# A nanobody at the PncC surface

An arginine sits on a helix of the bacterial nicotinamide-nucleotide amidohydrolase PncC, offering a positive charge and a long stem that other side chains can lie against. Our nanobody (VHH) is modelled over this arginine, a nearby strand and loop, and the target's N terminus. The structures, and the interface assessments behind every binding outcome, are computed rather than measured.

The target sequence is: MKSLVPKIADALLARRWTLATAESCTGGMIGAALTDLSGSSAWYLGGVIAYANSVKMKLLHVLEATLDAHGAVSPETARAMAQGIAQAVGADCAIAVTGIAGPTGGTPEKPVGLVYIATTTPTGINVQAYHFDGSRAAIRSTATRAACQQLLDHLHSPPATT

The starting nanobody is: QVQLQESGGGLVQAGGSLRLSCTVSGRLDDDDDLGWFRQAAGKGREFVAAMEWDGDATYHTDSVKGRFTISKDSAKNTMYLQMNSLKPEDTAVYYCAHGEFVPRRSDPEEYDNWGQGTQVTVSS

Predicted complex (target, then binder):
Amino acid sequence: MKSLVPKIADALLARRWTLATAESCTGGMIGAALTDLSGSSAWYLGGVIAYANSVKMKLLHVLEATLDAHGAVSPETARAMAQGIAQAVGADCAIAVTGIAGPTGGTPEKPVGLVYIATTTPTGINVQAYHFDGSRAAIRSTATRAACQQLLDHLHSPPATT
Amino acid sequence: QVQLQESGGGLVQAGGSLRLSCTVSGRLDDDDDLGWFRQAAGKGREFVAAMEWDGDATYHTDSVKGRFTISKDSAKNTMYLQMNSLKPEDTAVYYCAHGEFVPRRSDPEEYDNWGQGTQVTVSS
Repeated sequence: MKSLVPKIADALLARRWTLATAESCTGGMIGAALTDLSGSSAWYLGGVIAYANSVKMKLLHVLEATLDAHGAVSPETARAMAQGIAQAVGADCAIAVTGIAGPTGGTPEKPVGLVYIATTTPTGINVQAYHFDGSRAAIRSTATRAACQQLLDHLHSPPATT
Repeated sequence: QVQLQESGGGLVQAGGSLRLSCTVSGRLDDDDDLGWFRQAAGKGREFVAAMEWDGDATYHTDSVKGRFTISKDSAKNTMYLQMNSLKPEDTAVYYCAHGEFVPRRSDPEEYDNWGQGTQVTVSS
């Protein structure tokens, strides 16, 4: 984390891009990690902790139909959360995280440790599924690191060749 | 290529302590994860502890929590496992392991590089 956030900051500042976050299972940990770097107000706009589905719908414009069809822990919901926060605050980039930190709340189809992370930039959107292990604290901490790493990889990806 | 070498194993009485070292040859990146596993005779490799190389995050299996402490010396590219209150059940070959970002730290298949192992024997 200590080295990831400065790299994200450099990549965003080089492009004059801004970032926002939509967090569920991480509970604000991504925003805390990003703002721990001095000067983060130059590129980080803010975020929403969308822990309840009603907050996902009201503040991030996640459709009820999406939640009914796919659940809160799904690639579709992660994508909608990322698009929603970027639109809501006018950010160029977004990170969204939704998943099951445990120790309860898992099913055989969606076990404890399943986390979807969506990142969006002006070049596109990436959604990935992760299966973390360990305690609730470990899953949340690892998801925070994975979200930042996924954004950095997205920022470093070359644009599609035309 | 990253290479790992364990040291510090040996014979110790129950209730005693040992400190294992894992020295890493090659460059460790900020995203690297290091872990300790152990293998008792006739068993598979069992997760013991892990850490993120950049930062302070550490992870321990429940059976060693409070007794074992993972730490590092970044200047020496060395990870340590301080093992206190040792029990005969802790007898095993201890391995250090390395991977580039390991989301499932208890899964040995997630790690790319392994040391040769060091024997720890705890007598009753």

Residues are numbered sequentially along each chain, without an antibody numbering scheme. The arginine is target R145, and at the start it forms salt bridges with binder D33 in CDR1 and E52 in CDR2. Each trial makes substitutions in the working design, the best nanobody so far, and is compared with it.

## CDR3 between strand and helix

Is P103Y expected to enhance or reduce affinity? It is expected to enhance it. Proline at this CDR3 position touches only target F132, whereas tyrosine reaches Y130 and F132 as well as T142 and A146 on the helix. Binder F101 trades target A146 for Q149, and binder D31 loses a backbone hydrogen bond to R145. The larger ring probably pays for this by covering more surface, and P103Y enters the working design.

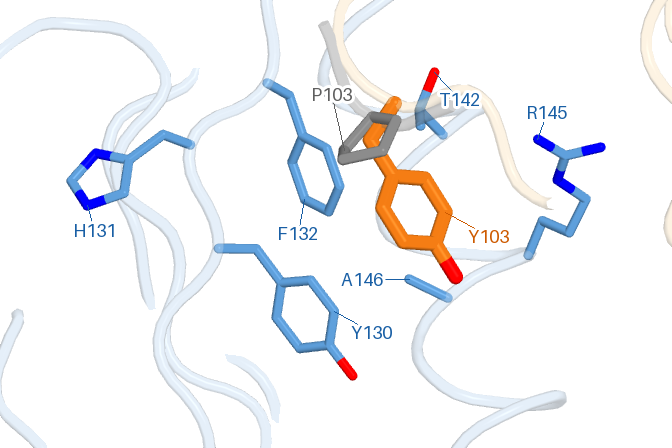
P103Y is shown with target Y130, H131, F132, T142, R145 and A146, with the old side chain in gray, the new one in orange and target residues in blue. Dashes in these pictures mark polar contacts in a single prediction; the text counts only contacts that most of the models share.

Would you estimate that F101I improves, impairs or maintains binding? It likely maintains it. The phenylalanine in CDR3 lies against target Q149, while isoleucine rests on R145 instead. Binder D30 gains hydrogen bonds to the backbone of target M1 and K2 and touches M1, but it stops packing on S3, and binder Y59 leaves target A138. These exchanges appear to cancel, so the working design is unchanged.

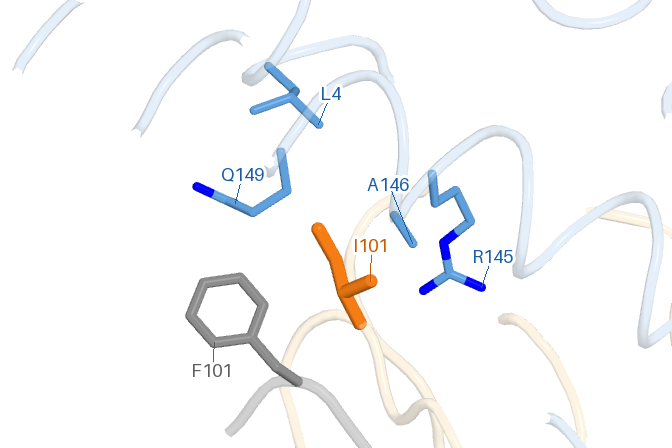
F101I is shown with target L4, R145, A146 and Q149.

Does F101I/R105L improve binding to the target? Yes, the prediction is that it does. The pose shifts, with I101 again on R145 and the same changes around binder D30 and Y59. In CDR3, R105 had donated a hydrogen bond to target T142, but it also held a positive charge close to R145. Leucine gives up both and keeps the backbone hydrogen bond to target D133.

Since F101I alone was neutral, the gain points to R105L, at least in the company of I101. Relief of charge repulsion is a plausible reason. Both substitutions are carried forward.

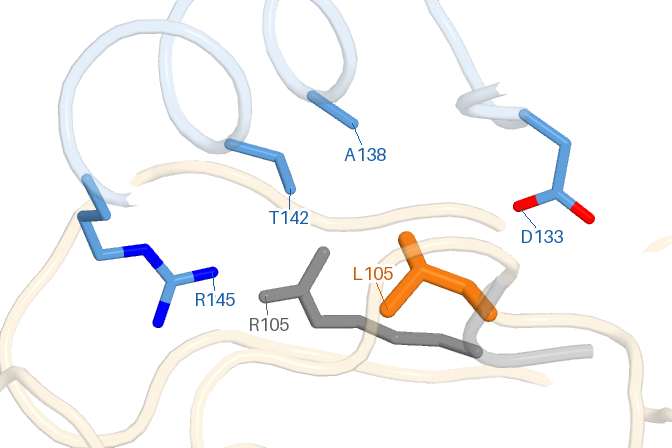
R105L is shown with target D133, A138, T142 and R145.

## The helix and the N terminus

Is the A57V variant a stronger binder? Yes, it is predicted to be stronger. Alanine in CDR2 touches target A138, and valine extends that contact to A137. These small helix residues leave a nonpolar surface that an extra pair of methyl groups can plausibly cover. V57 joins the working design.

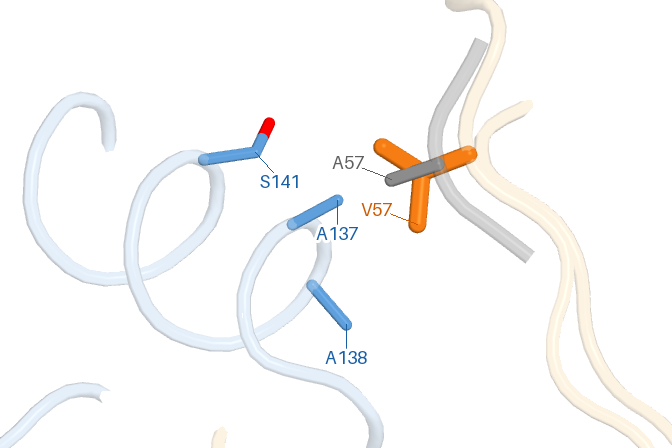
A57V is shown with target A137, A138 and S141.

Can you tell me whether D31S/D54E improves or worsens binding? The models say it improves it. By now, D31 in CDR1 forms a hydrogen bond to target S3 and packs on L4, and serine retains only the hydrogen bond. In CDR2, D54 has a salt bridge with target K2, while glutamate finds no lasting partner. Losing contacts does not explain a gain, and we cannot tell which substitution is responsible. We keep both.

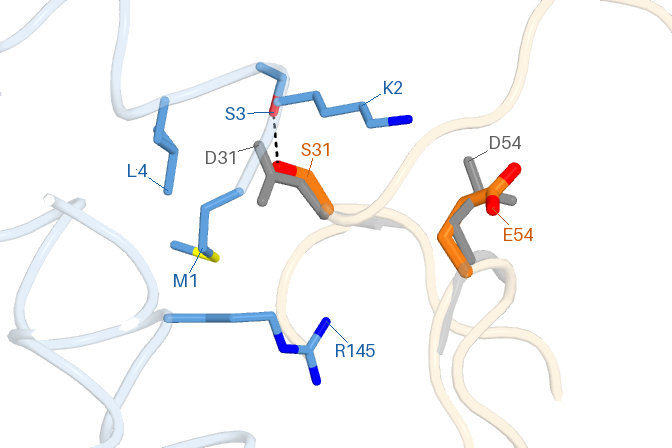
D31S/D54E is shown with target M1, K2, S3, L4 and R145.

## The D133 loop and the surfaces around it

Is L105I expected to raise or lower affinity? It is expected to do neither. Both CDR3 residues bond to target D133 through their backbone. Isoleucine adds packing on D133 and G134, and binder Y59 picks up target S135, without a clear benefit. The position seems to accept either aliphatic shape, and L105 stays.

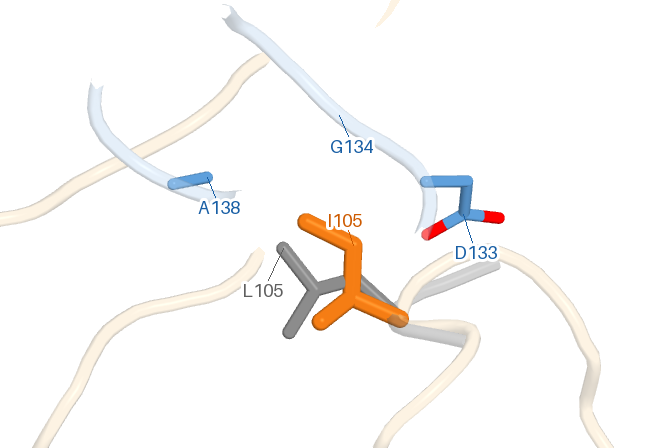
L105I is shown with target D133, G134 and A138.

What is your estimate for D30E/Y59H: improved, impaired or maintained binding? It is likely impaired. D30 in CDR1 hydrogen-bonds to the backbone of target M1, K2 and S3 and to the S3 side chain. The longer glutamate moves the backbone bonds along to K2, S3 and L4, and its own backbone bonds to R145. In CDR2, histidine keeps the tyrosine's contact with target G134 and adds a hydrogen bond to the S135 backbone. New contacts evidently need not mean a better interface, and these do not explain the decline. Neither substitution is adopted.

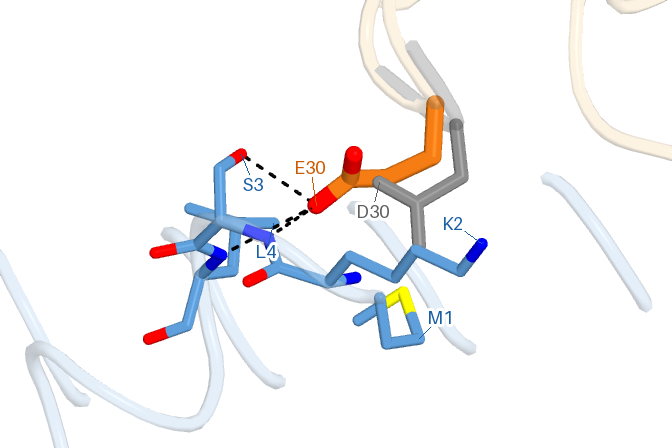
D30E is shown with target M1, K2, S3 and L4.

Does V57T/S106N improve binding? No, predicted binding is much worse. The variant cannot be placed on the target with confidence, so we can reason only from the old contacts. Threonine puts a hydroxyl where valine met target A137 and A138. Asparagine lengthens a CDR3 serine that bonds to target D133 through both backbone and side chain. Either could be disruptive, and the working design keeps V57 and S106.

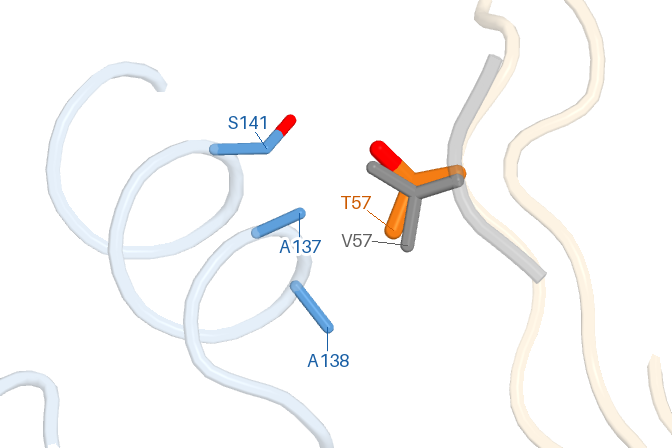
V57T is shown with target A137, A138 and S141.

## CDR3 beside R145 and H131

Is the I101F variant a stronger binder? No, it is predicted to be far weaker. Isoleucine lies on target R145, whereas the restored phenylalanine turns to L4 and Q149. Added packing by binder D30 on S3, V57 on S141 and Y103 on T142 does not compensate.

Recall that these two residues were about equal earlier. The binder has since changed at positions 31, 54, 57 and 105, and the pose has shifted, so the value of I101 appears to depend on its surroundings. It remains in place.

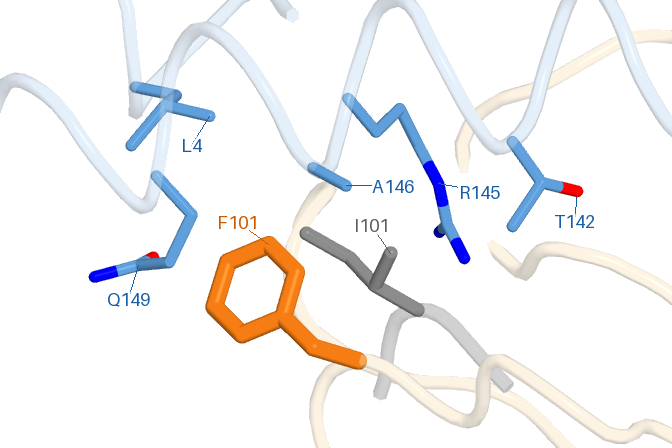
I101F is shown with target L4, T142, R145, A146 and Q149.

Can you say whether R104H improves or worsens binding? It worsens predicted binding considerably. Arginine at this CDR3 position packs on target H131 and hydrogen-bonds to its backbone, and histidine does the same. The contacts therefore leave the loss unexplained, although histidine is shorter and mostly uncharged at neutral pH. We retain R104.

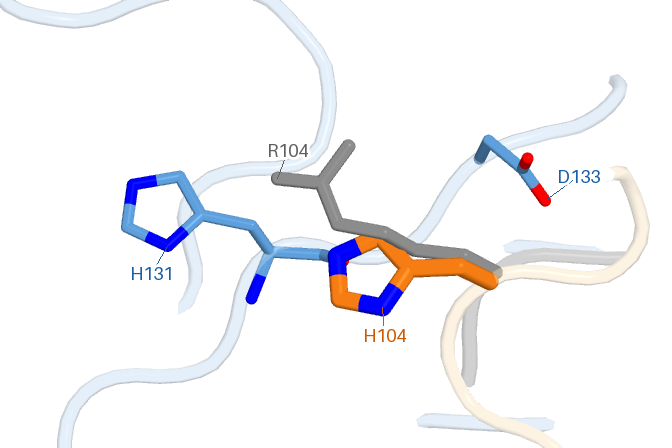
R104H is shown with target H131 and D133.

Should we expect D29F/R104L to enhance or reduce affinity? We should expect a large reduction. No reliable binding arrangement emerges. D29 in CDR1 only grazed target S3, and phenylalanine replaces its charge with a bulky ring. Leucine has no side-chain donor to reproduce the arginine's bond to target H131. The histidine result makes position 104 a suspect, but D29F is not tested alone, and both are set aside.

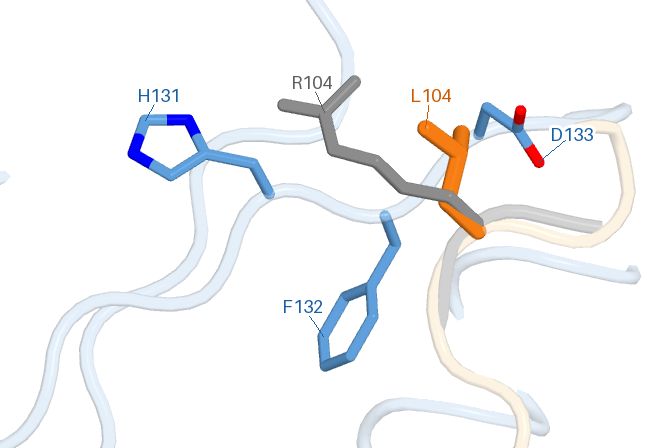
R104L, with the variant laid onto the earlier design's pose, is shown with target H131, F132 and D133.

## CDR1 and its CDR2 neighbours

Would you judge that D33S improves, impairs or maintains binding? It likely impairs it severely. The CDR1 aspartate forms a salt bridge with target R145, which the short, neutral serine scarcely reaches. Binder I101 also loses its contact with R145. Binder Y103 gains packing on T142 and A146 but loses the backbone-to-backbone hydrogen bond it has by now formed with target D133. This suggests that D33 helps position the wider interface, and it stays.

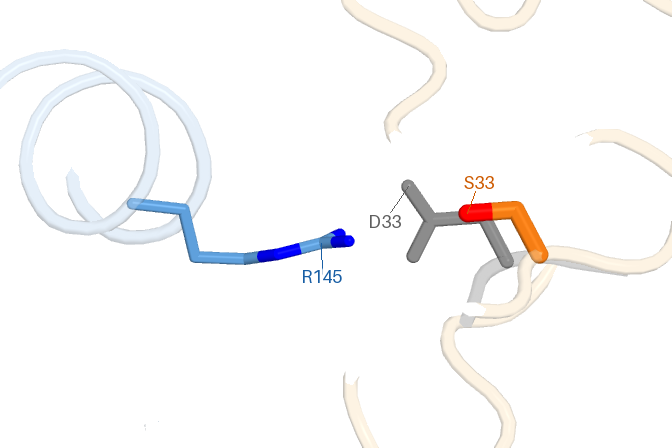
D33S is shown with target R145.

Does D30S/V57P improve binding to the target? No, the models make it much worse. Serine still touches target M1 and bonds to the K2 backbone, and it gains a backbone bond to R145, but the aspartate's hydrogen bonds to M1 and S3 are gone. Proline covers target A137 and A138 as valine did, though it restricts the CDR2 backbone. A weaker hold on the N terminus or a strained loop could each account for the loss. The pair is dropped.

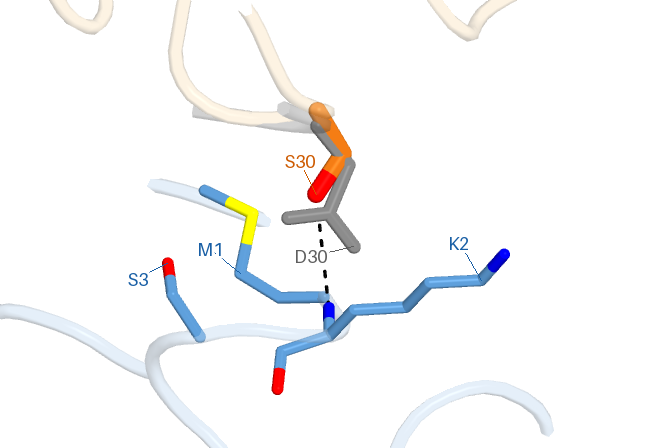
D30S is shown with target M1, K2 and S3.

Is the S31R/Y59Q variant a stronger binder? No, it is predicted to bind about as well. Arginine gives up the serine's hydrogen bond to target S3, packs on L4 and bonds to Q149, but brings its charge close to target K7. Glutamine keeps the contact with target G134 and adds a bond to the S135 backbone. Binder D30 also gains packing on S3, and R104 on D133. Gains and costs may balance, and the working design stands.

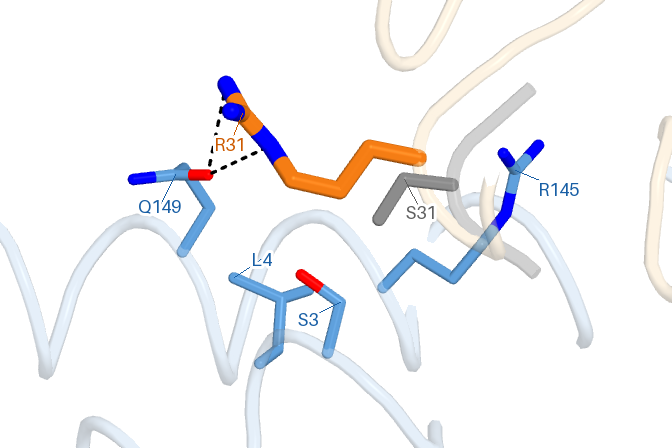
S31R is shown with target S3, L4, R145 and Q149.

## Side chains facing H131 and R145

Can you tell whether R104A helps or harms binding? It is predicted to harm it greatly. Alanine only brushes target H131 and D133, losing the arginine's packing and hydrogen bond at H131, while binder Y59 gains a contact with S135. Since histidine kept those interactions and also fared badly, the arginine's length or charge probably matters too. R104 is kept.

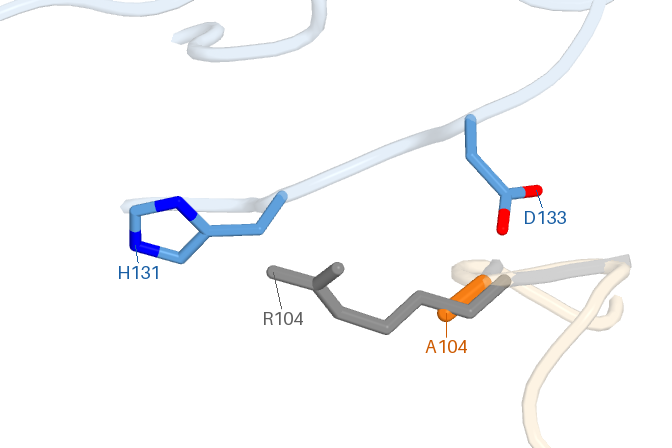
R104A is shown with target H131 and D133.

Is D33E expected to enhance or reduce affinity? It is expected to reduce it sharply. Glutamate preserves the salt bridge with target R145, yet binder Y103 again loses its backbone bond with D133 while gaining contact with A146. Taken with D33S, this suggests that the position needs both a negative charge and the reach of aspartate. The working design keeps D33.

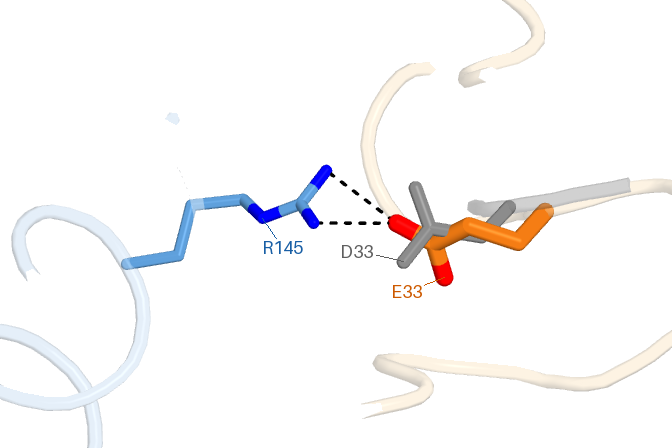
D33E is shown with target R145.

Would you estimate that I101P/R104L improves, impairs or maintains binding? It likely impairs it badly. The models settle on no dependable pose. Proline replaces the isoleucine that rested on target R145 and constrains CDR3, while leucine removes the arginine facing H131. Every variant lacking R104 has done poorly, so we cannot assign a separate cost to the proline. Neither substitution is taken up.

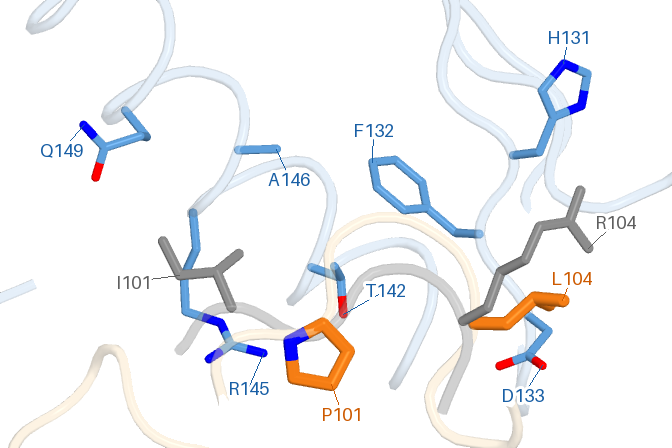
I101P/R104L, with the variant laid onto the earlier design's pose, is shown with target H131, F132, D133, T142, R145, A146 and Q149.

## The whole interface

The best design overall carries D31S/D54E/A57V/F101I/P103Y/R105L. It is predicted to bind far better than the starting nanobody, and its interface is modelled with confidence.

Its sequence is: QVQLQESGGGLVQAGGSLRLSCTVSGRLDDSDDLGWFRQAAGKGREFVAAMEWEGDVTYHTDSVKGRFTISKDSAKNTMYLQMNSLKPEDTAVYYCAHGEIVYRLSDPEEYDNWGQGTQVTVSS

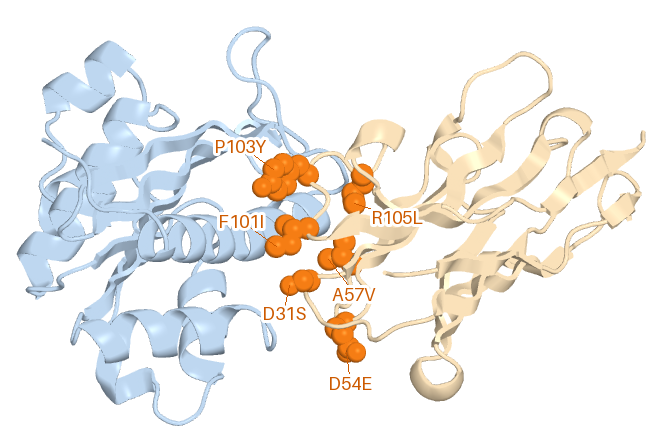
The whole final complex is shown with the target in pale blue, the binder in pale orange and the side chains that differ from the start as orange spheres.

So what does this target want from a binder? Around target R145, the predictions favor aspartate specifically at binder position 33 and, in the final setting, isoleucine at 101. Binder E52 supplies another salt bridge to R145 and a hydrogen bond to S141, though it is never varied.

Along the strand and loop, they favor tyrosine at 103 against target Y130 and F132, arginine at 104 against H131, and leucine or isoleucine at 105. The backbones of binder residues 103, 105 and 106, together with the S106 side chain, bond to target D133. Valine at 57 suits the nonpolar patch at target A137 and A138. Binder D30 holds the N terminus, although its replacements are tested only in pairs, and positions 31 and 59 appear more tolerant.

The predictions argue against a positive charge at 105 beside R145, against shortening R104, and against neutralizing or lengthening D33. They also caution against trusting a substitution merely because it preserves a charge or adds contacts.